The target is a bacterial DUF503 family protein.

Target sequence: MVFSLGRIALYLREKPPSLKEKRRVVKSLKDRIRARFNVSISEVDNQDLRHRATLGIALVCSDRKQAQTISDRIVEFIREAKKVEIIEHDFIIENY

Starting minibinder: DIQKILAKIYNQFGNMSPDEKTEFLIQKALQLENNPEGISKEDRIEIVRLLLELAEELEKENPGSEEAEIYSVLKEVLRRMLKRLEQ

The two are predicted to dock like this:
Amino acid sequence: MVFSLGRIALYLREKPPSLKEKRRVVKSLKDRIRARFNVSISEVDNQDLRHRATLGIALVCSDRKQAQTISDRIVEFIREAKKVEIIEHDFIIENY
Amino acid sequence: DIQKILAKIYNQFGNMSPDEKTEFLIQKALQLENNPEGISKEDRIEIVRLLLELAEELEKENPGSEEAEIYSVLKEVLRRMLKRLEQ
């Protein structure tokens, strides 16, 4: 088994008018990622900021190449999203 | 030295709001994996042991949360990091 653990720090390109609207944007992104990838994902920092969100991502794969590929594809998927910009991202991939 | 580093991490974690603690542990794990400061193997073992203890505490404080699987993976990453360091 191989684990991937990562964080992706996001900036919302258009400041939502409220935290409620920010949370809708983040939830929509999380739901779209979950629909395409078998991953656990949650907002792990900046929950009270309208312009920022930090996502924590965890996944388990059969091999290291697949774990790296899925992690890279998640980053690319987010880069194509219109409402957010990646500030930084980083992942640990560990063999079990 | 190492005891000051451990105390700083422990105090930083304890002073954080619950919302900040998960990313803090993920970031510390990433820093140790990349080792940009060139921290010794022995010191990294001590730090990883502290991070694992803090992750267990955080998991216990947040049962059934959306973050529960993230805590589980974080602990496994830290356990494997420790195993590699002790070899």

All structures and binding effects here are predicted by computer, not measured.

In the presence of the binder changes Thr22 to Tyr and Glu67 to Met, predicted binding appears greatly diminished. Thr22, in helix 2, rests against target Val44, while Glu67, in helix 4, only grazes that strand. The variant cannot be placed reliably on the target. Tyrosine may be too bulky here, but either change could be responsible.

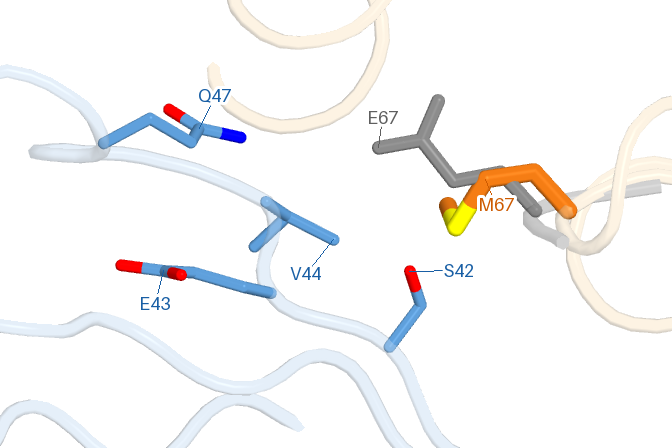
Glu67 to Met near target Ser42, Glu43, Val44 and Gln47, with the old side chain gray, the new one orange and target residues blue. These views use one predicted model apiece and draw its polar contacts as dashes; the text follows the consensus of the predictions, so the two can differ.

Once Glu20 to Met and Glu66 to Gln are made, the modelled interaction is severely undermined. Glu20 lies near target Asp45, a like charge. Glu66, in a binder loop, forms salt bridges with target Lys30 and Arg34 and hydrogen-bonds to Ser42. No dependable binding mode emerges, perhaps because glutamine keeps the shape but loses the charge.

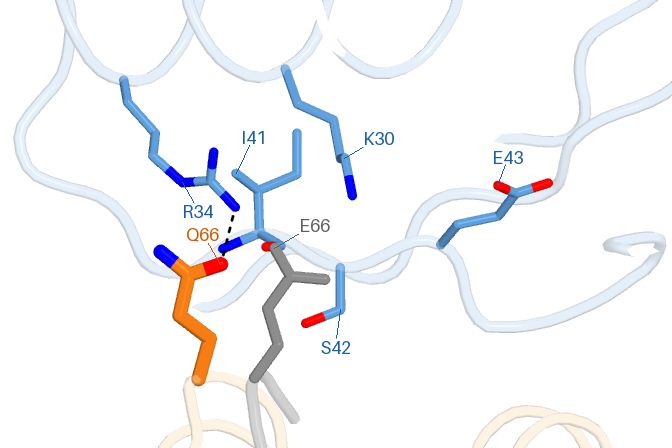
Glu66 to Gln near target Lys30, Arg34 and Ser42.

The variant with Ala29 to Glu and Glu69 to Gly is dropped, as it is predicted to bind far worse. Ala29 brushes target Ile92, and Glu69 leans on target Ser40. The new arrangement is uncertain, though a charge beside hydrophobic Ile92 could be costly.

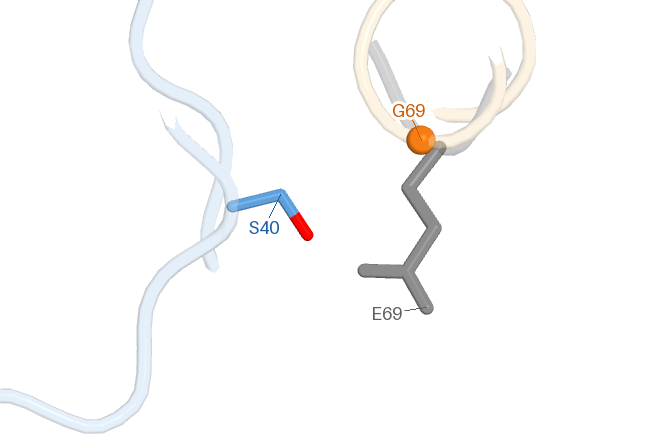
Glu69 to Gly near target Ser40, with the designs superimposed.

Relative to the current lead, still the starting design, Glu23 to Arg with Leu30 to Ser gives a much poorer predicted binder. In helix 2, Glu23 pairs with target Arg7 while lying near Asp45, and Leu30 covers target Arg7, Asp90, Phe91 and Ile92. The variant finds no convincing position; charge reversal and lost hydrophobic surface could both contribute.

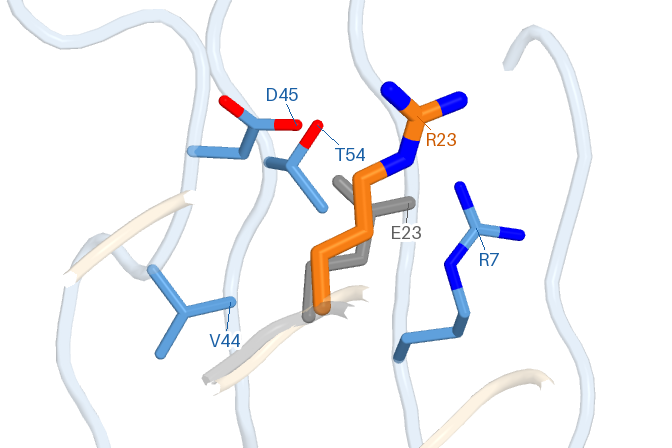
Glu23 to Arg near target Arg7, Val44 and Asp45, with the designs superimposed.

For Glu23 to Met alone, the computed verdict is strongly destabilizing for binding. No trustworthy complex results. Methionine removes the like charge beside target Asp45 but offers Arg7 no good polar partner, which this site may need.

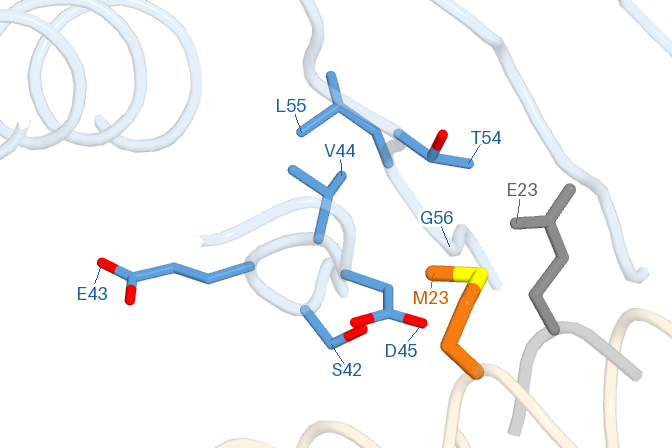
Glu23 to Met along target residues Ser42 to Asp45 and Thr54 to Gly56.

With Glu23 to Arg alone, predicted binding appears sharply diminished, so this change does harm even with Leu30 intact. The placement is again unreliable. Arginine could complement target Asp45, but it probably repels neighboring Arg7.

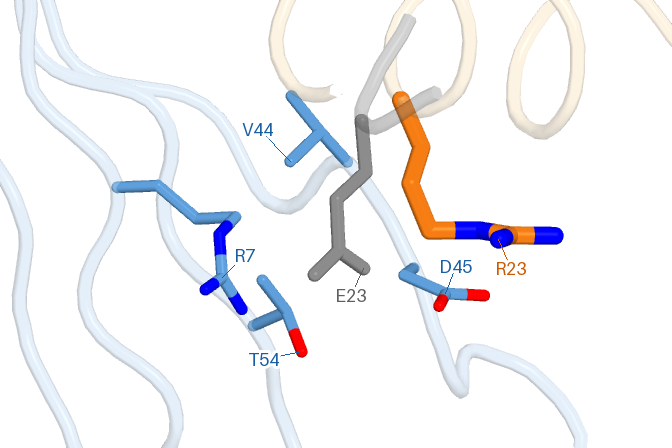
Glu23 to Arg near target Arg7, Val44, Asp45 and Thr54.

Once Glu33 to Asp and Leu74 to Ile are made, the modelled interaction is undermined. Glu33 lies against target Ile92 and near Glu94, while Leu74 contacts target Leu5. Aspartate keeps the like charge, and isoleucine branches closer to the backbone, but without a credible complex the cause stays open.

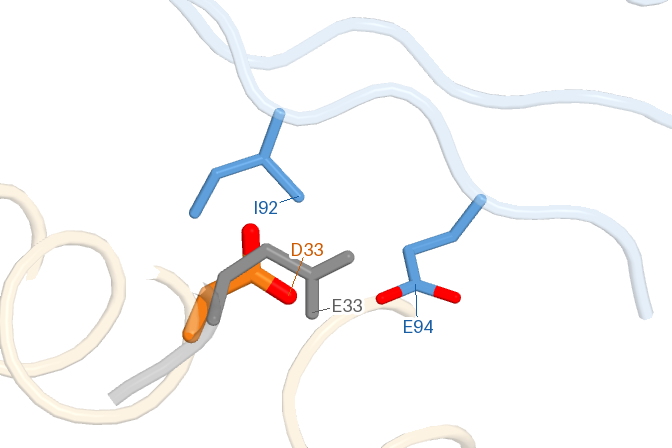
Glu33 to Asp near target Ile92 and Glu94.

The variant with Ile26 to Val and Glu66 to Asp is predicted to bind much worse and is dropped. Its position on the target is unresolved. Both side chains lose a carbon, so valine may fall short of target Leu5 and Arg7, and aspartate of Lys30 and Arg34.

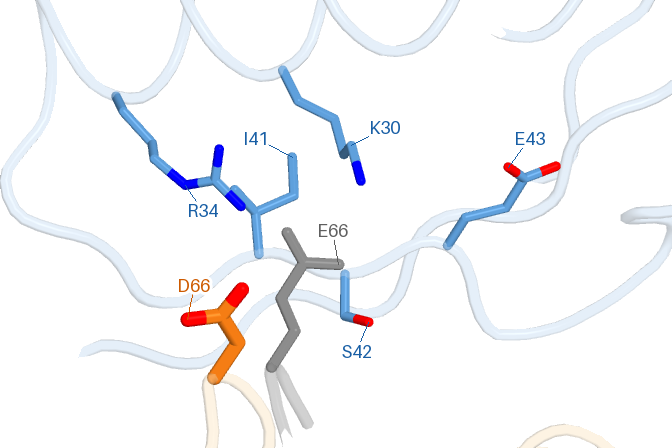
Glu66 to Asp near target Lys30, Arg34 and Ser42.

Relative to the current lead, Glu66 to Tyr makes a poorer predicted binder. The binder docks differently, with tyrosine lying against target Asn38 and Val60 and hydrogen-bonding to their backbones. The contacts with target Lys30, Arg34 and Ser42 are gone, suggesting that glutamate helps fix the original orientation.

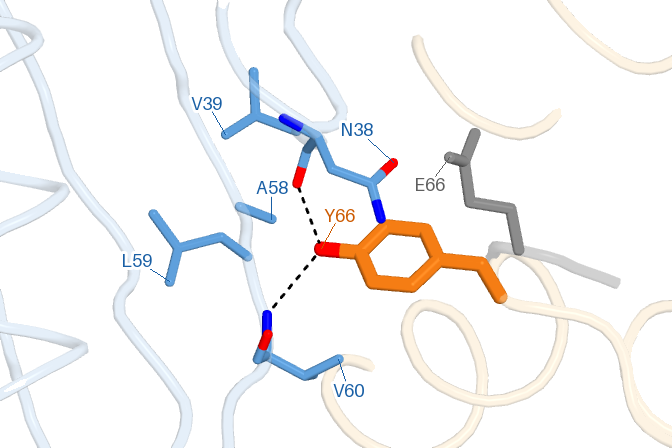
Glu66 to Tyr near target Asn38, Val39 and Val60, with the designs superimposed.

For Glu33 to Lys with Glu69 to Gly, the computed verdict is stabilizing, and this variant becomes the current lead. Lys33 turns the like-charge encounter with target Glu94 into a salt bridge, a plausible source of the gain. Gly69 only skims target Ser40 and Ala58, while binder Ile70 picks up target Ile41. Glycine is tolerated here, which casts suspicion on Ala29 to Glu in the earlier pairing.

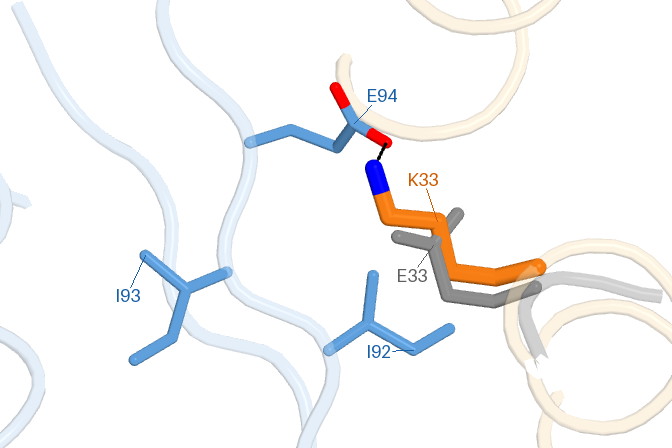
Glu33 to Lys near target Ile92, Ile93 and Glu94.

In the presence of Met81 to Arg, predicted binding appears enhanced, and the change is carried forward. Methionine in helix 4 hardly reaches target Glu94, whereas arginine forms a salt bridge with it. Binder Lys33 switches to target Asp90 and the Phe91 backbone, so both acids now have positive partners. Binder Asp19 gains a hydrogen bond to target Gln47, although binder Asn34 loses its bond to Asp90 and Ile26 its contact with target Arg7.

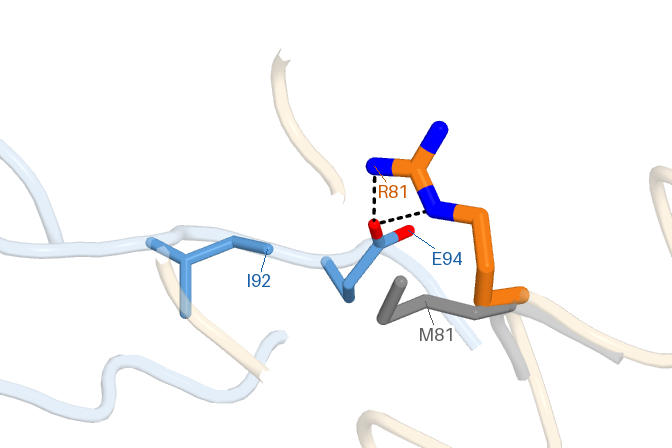
Met81 to Arg near target Ile92 and Glu94.

Once Glu67 to Ala, Glu76 to Pro and Arg84 to Lys are made, the modelled interaction is strengthened, and all three join the current lead. Ala67 remains peripheral, and Lys84 keeps the salt bridge to target Glu94. Pro76 retains target Phe3 and adds Tyr96; proline often strains a helix, but its ring may suit these aromatics. Binder Arg79 replaces Arg80 against Tyr96, while Ile70 loses target Ser40 and Ile41. No single change can be credited.

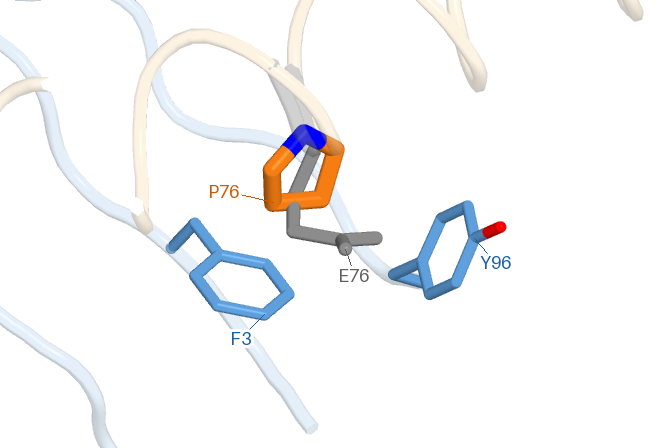
Glu76 to Pro near target Phe3 and Tyr96.

The variant with Ala29 to Pro, Glu66 to Lys and Ile70 to Leu is dropped for far worse predicted binding. It has no well-defined placement. Lysine would bring positive charge toward target Lys30 and Arg34, proline could distort helix 2, and leucine may fit less well over target Gly56 and Ala58.

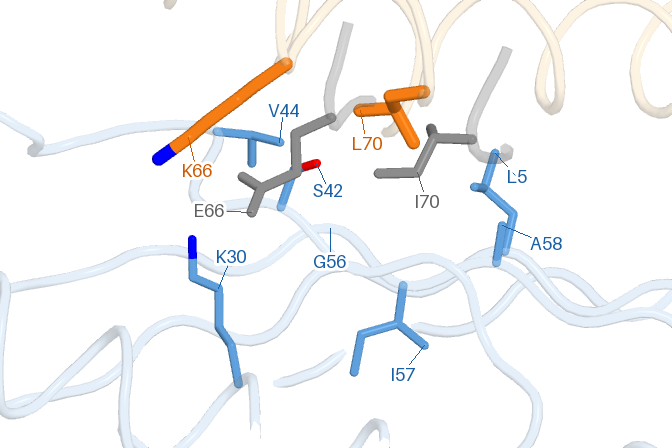
Ile70 to Leu and Glu66 to Lys near target Lys30, Ser42, Gly56 and Ala58.

Relative to the current lead, Gln27 to Arg with Ile70 to Thr yields a much poorer predicted binder. Gln27 lies against target Arg7, but Arg27 keeps no lasting contact, possibly through repulsion. Smaller, polar Thr70 only skims target Gly56 and Ala58, where isoleucine sits firmly. Binder Glu66 also loses its hydrogen bond to target Ser42.

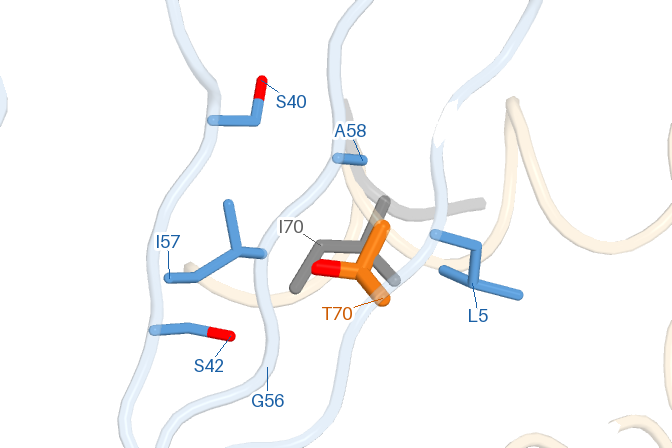
Ile70 to Thr near target Leu5, Ser42, Gly56 and Ala58.

For Gln27 to Glu with Leu74 to Lys, the computed verdict is strongly destabilizing. No reliable complex is found. Glutamate might suit target Arg7, so the likelier problem is lysine's charge against hydrophobic target Leu5.

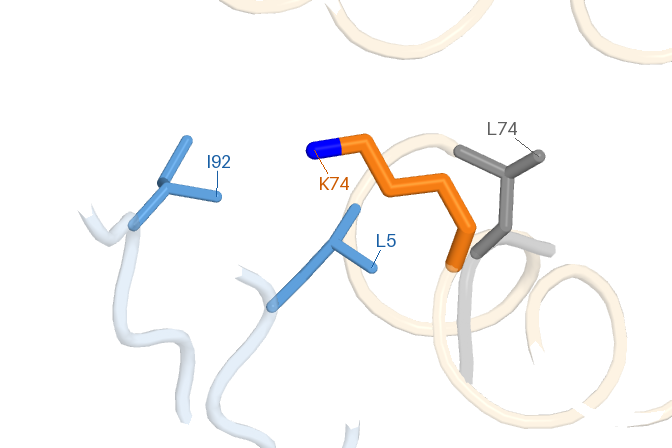
Leu74 to Lys near target Leu5 and Ile92, with the designs superimposed.

In the presence of Glu23 to Leu and Glu66 to Arg, predicted binding appears greatly diminished. Leu23 keeps target Val44 and Asp45 but loses Arg7, as does binder Gln27. Arg66 merely brushes target Arg34, with no salt bridges. Giving up both sets of polar contacts probably explains the loss.

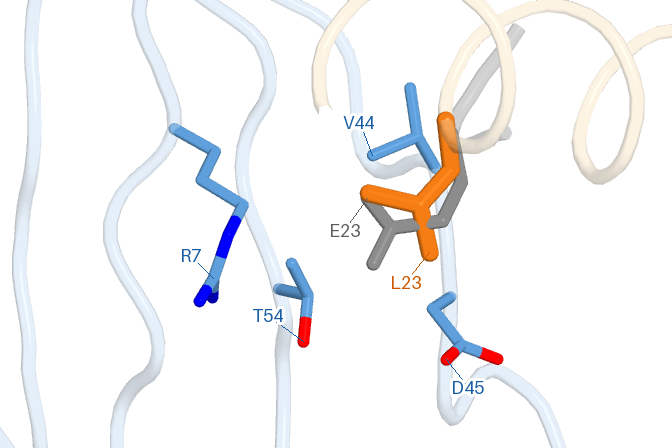
Glu23 to Leu near target Arg7, Val44 and Asp45.

Once Tyr10 to Arg and Glu23 to Asn are made, the modelled interaction is strengthened, giving a new current lead. Position 10, in helix 1, has no persistent target contact with either side chain. Asn23 trades the salt bridge for hydrogen bonds to both target Arg7 and Asp45. A neutral amide can serve both charges and repel neither, making it the likelier contributor, though it is not tested alone.

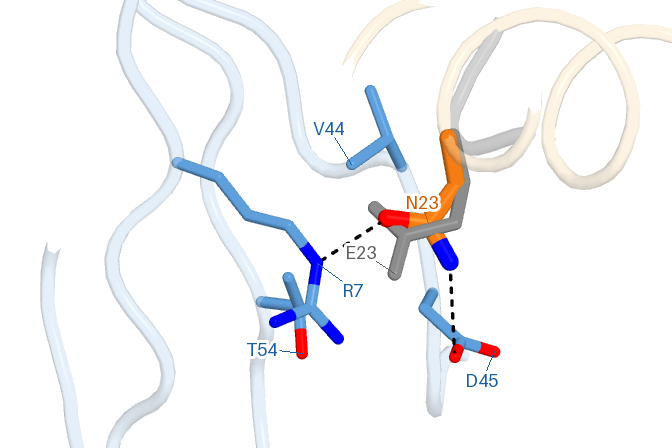
Glu23 to Asn near target Arg7, Val44 and Asp45.

The variant with Leu32 to Val, Lys41 to Arg and Leu82 to Ile is predicted to bind worse and is dropped. None of the original residues steadily touches the target, and of the new ones only Val32 grazes target Ile92. Binder Arg81 packs less against target Glu94, but the contacts do little to explain the result.

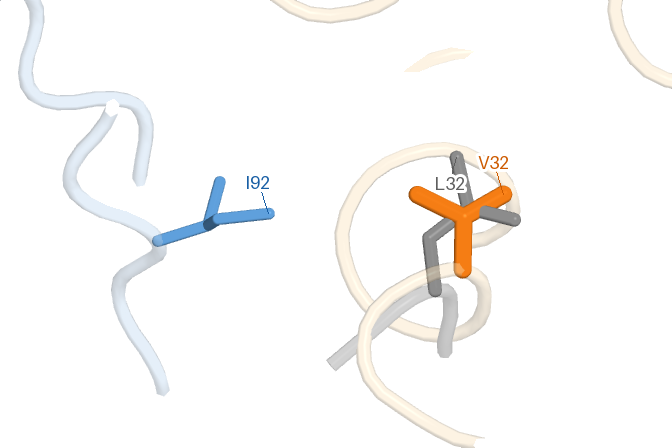
Leu32 to Val near target Ile92.

Relative to the current lead, Gly38 to Lys, Asp43 to Gly and Arg79 to Lys give a roughly equivalent predicted binder, and they are not kept. Positions 38 and 43 stay clear of the target, and Lys79 lies against target Tyr96 as arginine does. Binder Val73 loses target Leu5 with no evident net cost.

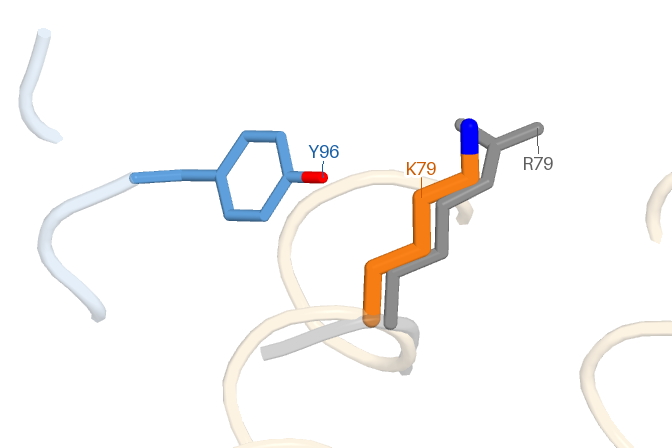
Arg79 to Lys near target Tyr96.

The best design is the lead established by Tyr10 to Arg and Glu23 to Asn, which also carries Lys33, Ala67, Gly69, Pro76, Arg81 and Lys84. It is predicted to bind far better than the starting design, with a confidently modelled interface.

Final minibinder: DIQKILAKIRNQFGNMSPDEKTNFLIQKALQLKNNPEGISKEDRIEIVRLLLELAEELEKENPGSEAAGIYSVLKPVLRRRLKKLEQ

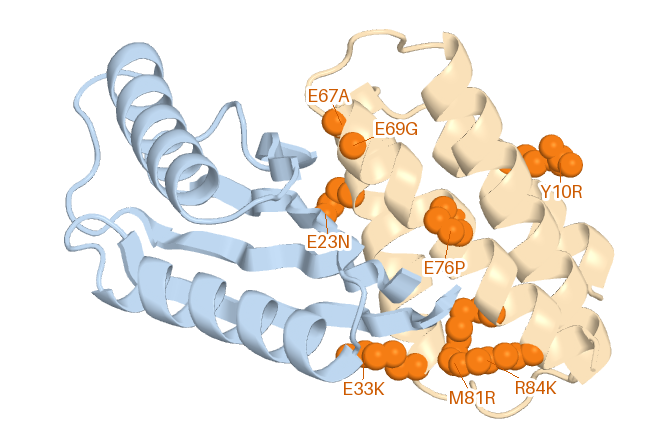
The final complex, with the target pale blue, the binder pale orange and side chains that differ from the start as orange spheres.

The predictions favor a binder that lays helices 2 and 4 across the target's sheet. Hydrophobic binder residues Ile26, Leu30, Ile70, Val73, Leu74 and Val77 cover target Phe3, Leu5, Gly56, Ala58, Phe91 and Ile92, and Pro76 meets Phe3 and Tyr96. Around this center, they favor glutamate at binder position 66 for target Lys30, Arg34 and Ser42, and a small neutral amide at 23 between target Arg7 and Asp45. Positive side chains at binder positions 33, 81 and 84 suit target Asp90 and Glu94.

They disfavor replacing binder Glu66 and placing hydrophobic or positive side chains at 23. Smaller or polar residues in the hydrophobic center, bulk at 22 and positive charge at 27 also look unfavorable, though that evidence comes only from combined changes.